# Mutating a minibinder against UPF0342 protein LSL_0473

The target is UPF0342 protein LSL_0473 from Ligilactobacillus salivarius.

Target sequence: MINVYDTANQLEKDLRESQEYKDLQAVVAKVKADDATFAVYKKLREAQKTLQEQQMQGTLDEKVMKSLQEISQEASQYPLMMELMEKERAISVLIDDLNKIIFKPLSEVYDIEG

Starting binder: SIKEKIESLIEILESGIYFTKDANEILVEILEEIEEKNVFEDEDIKESVSFEKNLFKEYGRLGPTPLRLALILLLYLLFQIKNQ

The predicted pose of the binder on its target:
């Protein structure tokens, strides 16, 4: 009997063993281990939280926006942050490929083309 | 509106569900609207908008790091429009 959940669990196991996943794990560990890069990573997370709060309250001002932009530009100067984004892109490609495979049979049901 | 689209990006970041096409499509739509309205006179800003738009069209799905950077960029651009 076919059980799609058993297949999905096997896919999870295979994903964990993929080079793309291992590369992402490695760069995240490097970011956490490099104090200067990790400080910038944390600044980005705090910037997003501040931005979210002030956008919702309508209290964004020029000083805050300038500091947030400076944090973003600072992050782009760190090779490990650039590597992090590169490895996130590699995962994105893999997930897109898997999504196409999974949804192909569903797309075929509705292939009545408008 | 651009404001509603930015709020949707914030919700995606809060959800913890990354690597979806939804965030990427929203980002491209915002950048296309900014280009279409031709609101910036600074050529360096115009080039940056065009570059980021094309980059996000290529990416397909954003992880959390580029999504945070993109959101900060977008709000910076909107704030500059208001103060122009």

None of these binders has been made or tested, so every structure and binding effect is a prediction.

## 1. L13N+F19L

Is L13N+F19L likely to hurt the starting binder's interaction with the target?

Yes, binding is predicted to weaken. Binder L13 in helix 1 rests against target Q48, and loop residue F19 against target E88, I91, S92 and I95. Losing nonpolar surface may be the cost, but the variant cannot be placed reliably. The starting binder remains the working design.

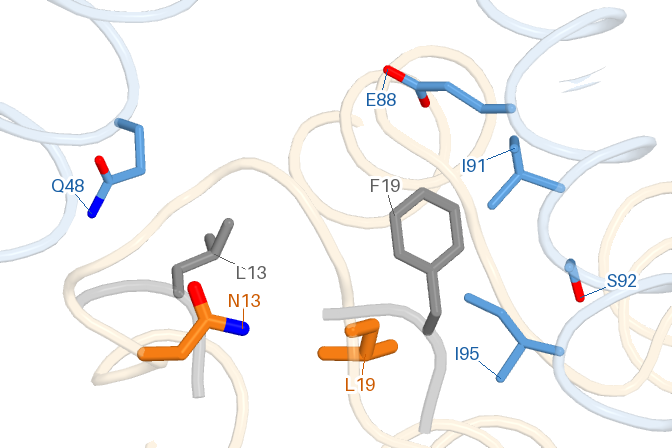
F19L and L13N laid onto the earlier pose near target Q48, E88, I91, S92 and I95, with old side chains gray, new ones orange and target residues blue. Only one of the repeated predictions is pictured each time, with dashes for its possible hydrogen bonds; the discussion ignores those that don't recur across predictions.

## 2. E58K+L71E

Is E58K+L71E a help, a hindrance or neither?

A predicted hindrance, so it is dropped. Binder E58 in helix 3 has no stable contact, while L71 in helix 4 lies against target L51. A charge would suit that leucine poorly, though no dependable pose confirms this.

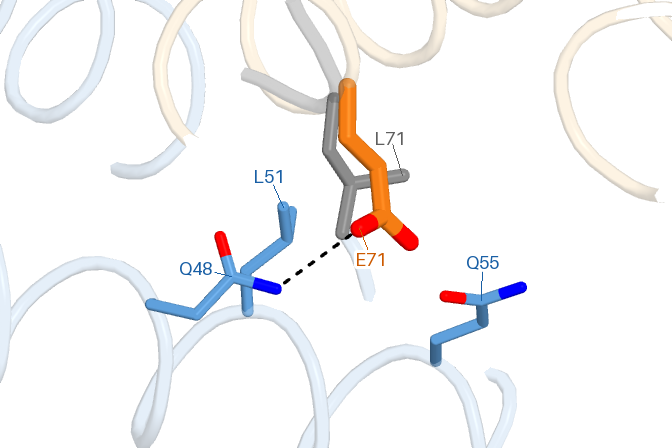
L71E near target Q48, L51 and Q55.

## 3. E58K

Does E58K alone bring stronger binding than the working design has?

Yes, stronger binding is predicted, and E58K is kept. This points to L71E as the previous variant's problem. Neither side chain at position 58 touches the target steadily, so direct contact does not explain the gain. The binder shifts: its E52 hydrogen-bonds to target Q69 and its I72 meets target S72, while its I10, L13 and F19 lose contact with target Q52, Q48 and E88, respectively.

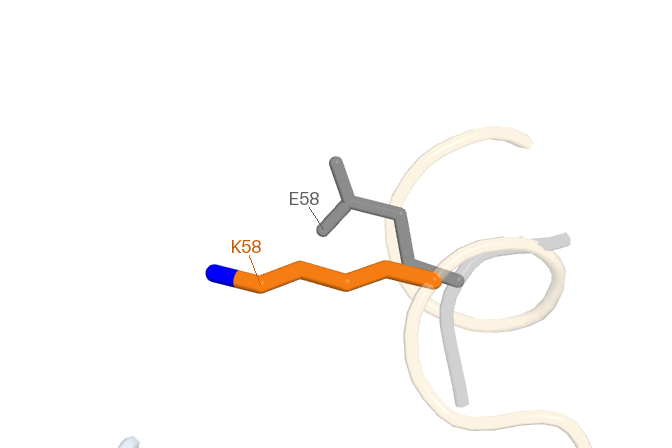
E58K, with the old binder laid onto the new pose and no target residue close enough to draw.

## 4. D22E+Y59M+L75Y

Is binding increased, decreased or unchanged by D22E+Y59M+L75Y?

Increased, in the prediction, and all three mutations carry forward. In helix 4, Y75 keeps leucine's contacts with target L51 and Q55 and also reaches L60 and M65. In helix 3, Y59M trades target M82 for M85 and a backbone hydrogen bond with R89. Binder N83 gains a hydrogen bond to target E62, while position 22 stays unengaged. Fuller nonpolar packing plausibly helps.

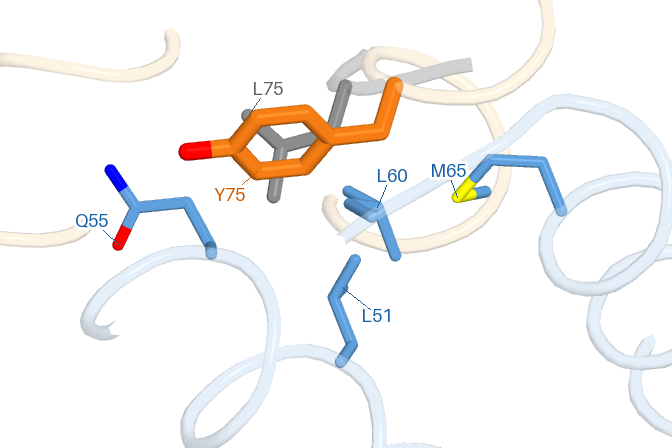
L75Y with target L51, Q55, L60 and M65.

## 5. E14D+K58N+F79W

Would E14D+K58N+F79W be expected to harm the interaction?

Yes, it likely does, and the working design stands. Binder K58, which by now leans on target M82, loses that contact as asparagine, and E14D gives up a faint touch on target Q55. W79 covers the same residues as F79. The pose also moves, separating helix 3 residues from target Q69, S76 and M82, which may explain the decline.

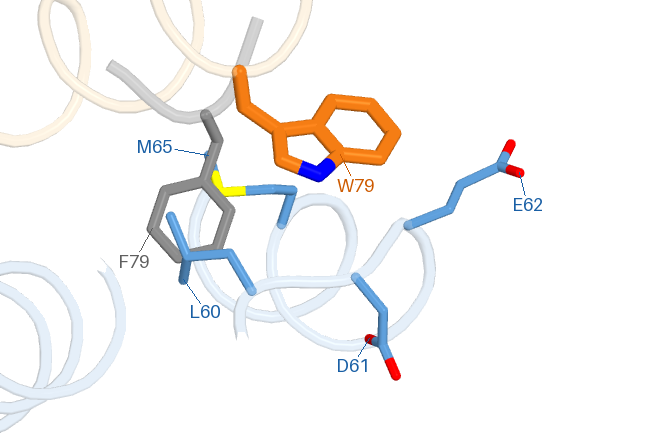
F79W near target L60, D61, E62 and M65, with the old binder laid onto the new pose.

## 6. F19D+F51Q

What is the verdict on F19D+F51Q: help, hindrance or neither?

A help to predicted binding, and both join the working design. Binder F19 only grazes target D96, whereas D19 forms a salt bridge with target K100, perhaps outweighing repulsion from D96. In helix 3, F51Q exchanges packing against target S76 for slight contact with Q73.

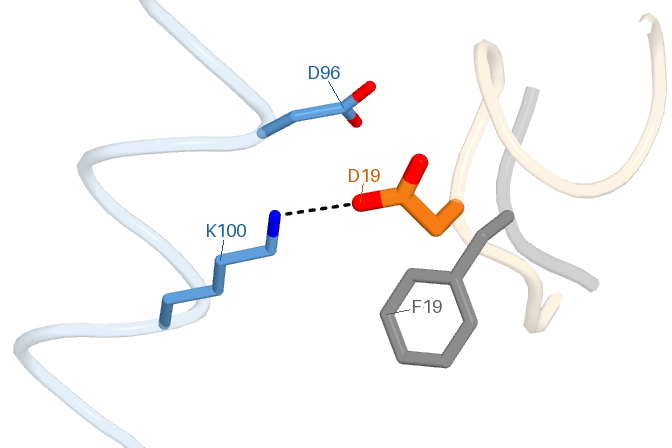
F19D beside target D96 and K100.

## 7. S48L+P64I+P66K+F79Y

Does S48L+P64I+P66K+F79Y strengthen binding?

No, modelled binding weakens, and the variant is set aside. S48L replaces a hydrogen bond to target Q73 with packing on Q69 and Q73, and P64I loosens contact with target E88. Binder K66 still meets target M85, and Y79 adds a hydrogen bond to target E62's backbone. Binder Q51 picks up target Q73, but contacts elsewhere with target Q69, M82 and S92 lapse. The losses appear to dominate.

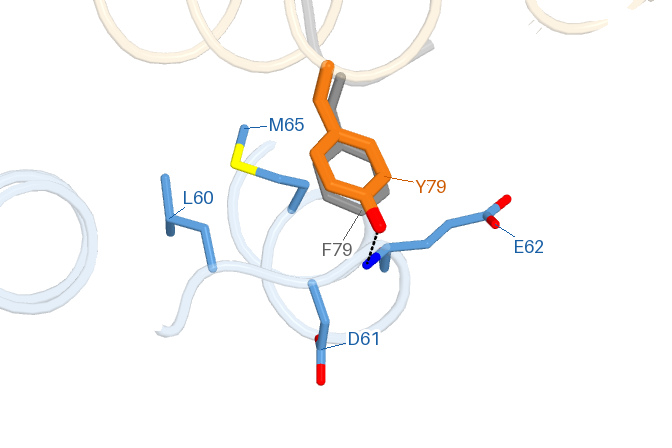
F79Y with target L60, D61, E62 and M65.

## 8. R68N+F79Y

Does R68N+F79Y leave binding higher, lower or unchanged?

About unchanged, as computed, so neither is adopted. In helix 4, R68N removes a positive charge near target R45 and swaps a hydrogen bond to target Q48 for one to L44's backbone. Y79 bonds to target E62's backbone but leaves M65. These trades may cancel.

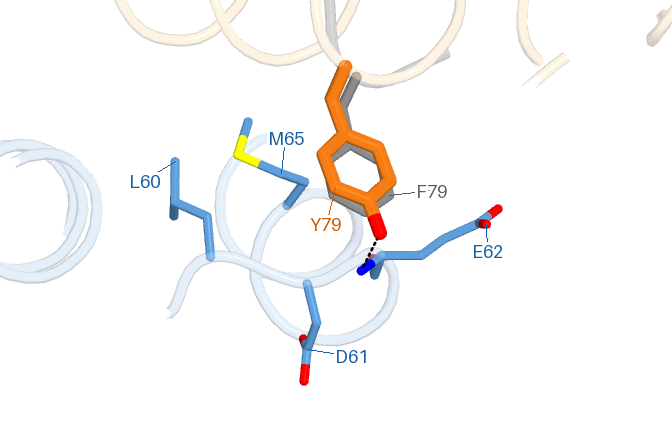
F79Y near target L60, D61, E62 and M65.

## 9. D19A+E52S+L55N+R61Q

Is D19A+E52S+L55N+R61Q likely to damage the interaction?

Yes, the predicted loss is large, and nothing is kept. The first three mutations remove, in order, the salt bridge to target K100, the hydrogen bond to Q69 and the packing on M82. Loop residue Q61 still touches the target but lacks arginine's salt bridge to D96. Binder T20 also releases target D96, although binder Y18 moves in. The damage may be cumulative.

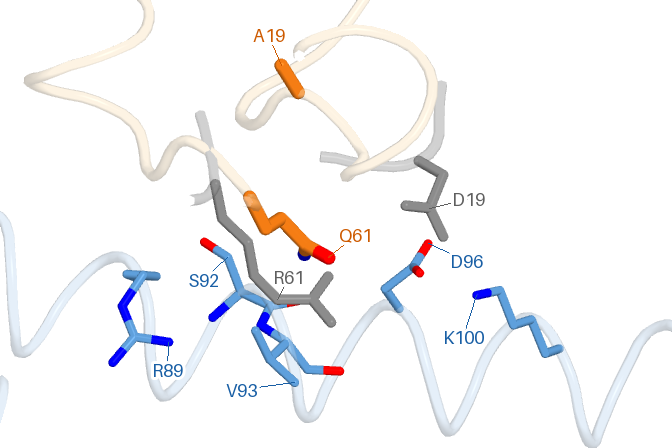
R61Q and D19A with target R89, S92, V93, D96 and K100.

## 10. R61N+R68K+L69E+L73T

Does R61N+R68K+L69E+L73T help, hinder or do neither?

It hinders predicted binding and is discarded. N61 loses target S92 and V93 and reduces the D96 salt bridge to a hydrogen bond. K68 drops the hydrogen bond to target Q48. E69 leaves target M85 and puts a charge beside nonpolar L44. New hydrogen bonds, including binder E69 to target S76 and binder T73 to target Q69, apparently cannot compensate.

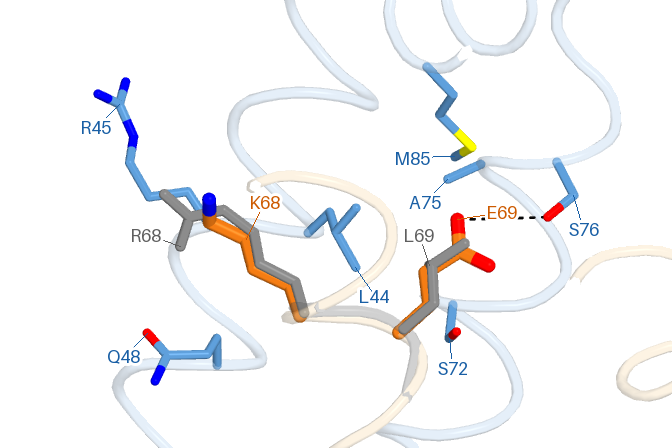
L69E and R68K near target L44, R45, Q48, S72, S76 and M85.

## 11. P66T+L69I

Does P66T+L69I give tighter binding than the working design?

Yes, tighter binding is expected, and both helix 4 mutations are retained. T66 keeps target M85, while I69 keeps target L44 and M85 but leaves S72. The benefit may be indirect: binder Q51 bonds to target Q73, binder L55 reaches target M85, and the charges of binder R68 and target R45 separate.

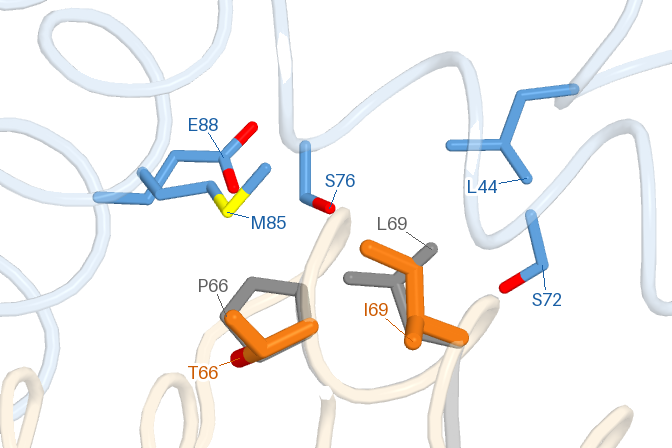
L69I and P66T with target L44, S72, S76, M85 and E88.

## 12. R68I+I69P+Q80K

Should binding with R68I+I69P+Q80K be classed as increased, decreased or unchanged?

Decreased, by prediction, so the working design stays. I68 cannot make arginine's hydrogen bond to target Q48, and P69 loses target L44 and M85. Proline may also distort helix 4. A new salt bridge from binder K80 to target E62 seems insufficient to offset this.

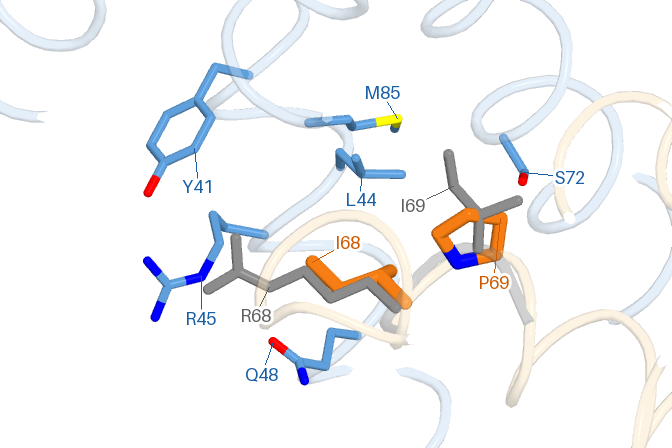
R68I and I69P near target L44, R45, Q48, S72 and M85.

## 13. T66V+I69Q+Q80Y

Is T66V+I69Q+Q80Y likely to hurt binding?

No, predicted binding stays about level, and the variant is not taken up. V66 preserves contact with target M85. Q69 loses that methionine but hydrogen-bonds to target S76 and the backbone of S72, while Y80 bonds to target E62. Polar contacts may here make up for lost packing.

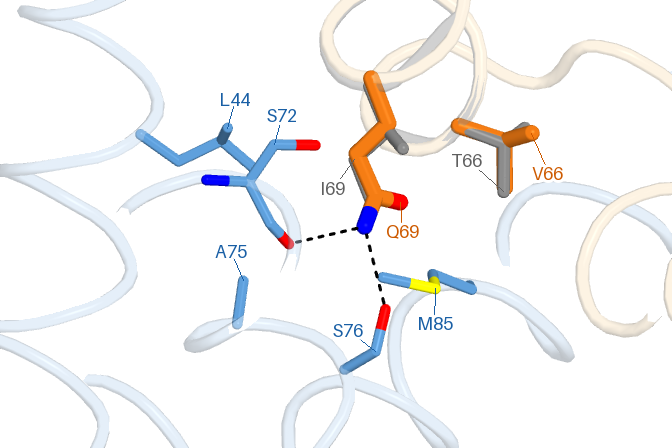
I69Q and T66V with target L44, S72, A75, S76 and M85.

## 14. T20R+T65R+Y75N

Would T20R+T65R+Y75N be a help, a hindrance or neither?

A severe hindrance in the prediction, and it is rejected. In the working design, T20 and T65 hydrogen-bond through both backbone and side chain to target D96 and E88, respectively, and Y75 covers target L51, Q55 and M65. Long arginines probably disrupt those close bonds, and asparagine lacks tyrosine's broad ring. Without a reliable pose, the cause remains uncertain.

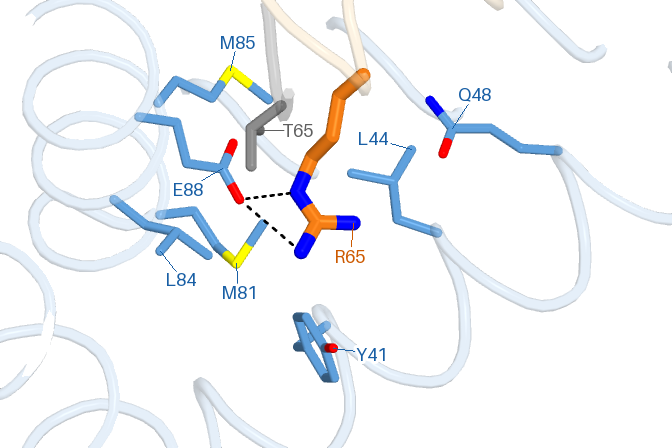
T65R near target L44, M81, L84, M85 and E88.

## 15. R61Y+P64A+F79W+Q80M

Does R61Y+P64A+F79W+Q80M produce stronger binding?

Yes, computed binding strengthens, making this the working design. Y61 gives up the salt bridge but lies across target R89, S92, V93 and D96. Binder T20 gains target S92, and binder K21 a backbone hydrogen bond to target D96. A64 only brushes target E88, and positions 79 and 80 keep their partners. A closer fit around target S92 and D96 may be responsible, though no mutation is isolated.

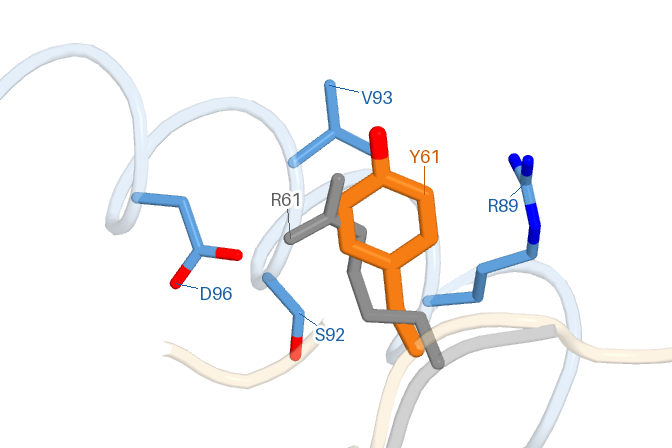
R61Y with target R89, S92, V93 and D96.

## 16. M59I+Y61F

Does M59I+Y61F increase binding, decrease it or leave it unchanged?

A decrease is predicted, so neither carries forward. I59 loses target E86 and the backbone hydrogen bond with R89, and F61 loses target S92 and D96. Backbone bonds from binder K21 and L62 to the target also vanish. Methionine's reach, tyrosine's hydroxyl or both may hold this region in place.

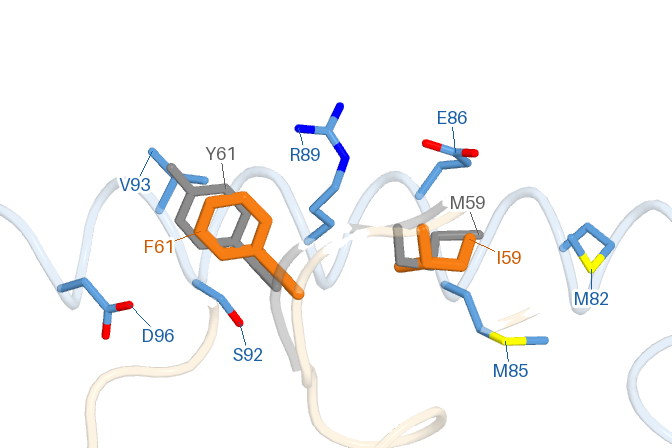
M59I and Y61F near target M85, E86, R89, S92, V93 and D96.

## What the target wants from a binder

Variant 15 is the best overall and is predicted to bind far better than the start. It carries F19D+D22E+F51Q+E58K+Y59M+R61Y+P64A+P66T+L69I+L75Y+F79W+Q80M.

Final sequence: SIKEKIESLIEILESGIYDTKEANEILVEILEEIEEKNVFEDEDIKESVSQEKNLFKKMGYLGATTLRIALILLYYLLWMIKNQ

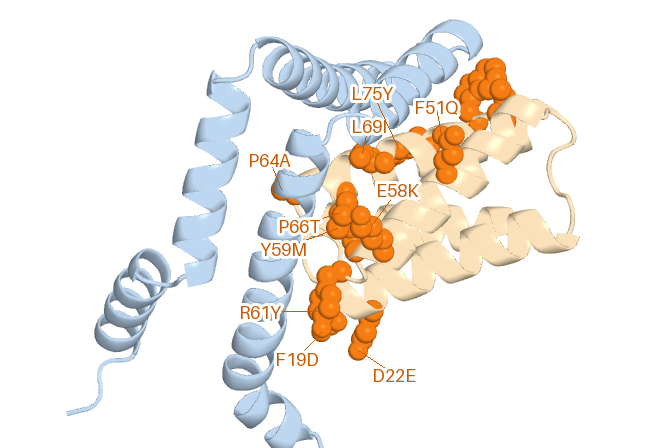
The final complex, with the target pale blue, the binder pale orange and side chains that differ from the start as orange spheres.

The predictions favor nonpolar packing on target L44, M82 and M85, supplied by binder L55, M59 and I69, although glutamine at 69 is tolerated in one combination. Further along helix 4, they favor aromatic side chains: Y75 against target L51 and Q55, and Y76 and W79 around target M65.

Around this packing, they favor hydrogen-bonding groups. Binder T20 and T65 engage target D96 and E88, while binder S48, Q51 and E52 serve target Q73 and Q69. Tyrosine at 61 suits the mixed surface from target R89 to D96.

They disfavor an acid at binder position 71, proline or glutamate at 69, arginines at 20 and 65, and small polar replacements at 55, 61 and 75. These warnings come from combined mutations, so each is an inference.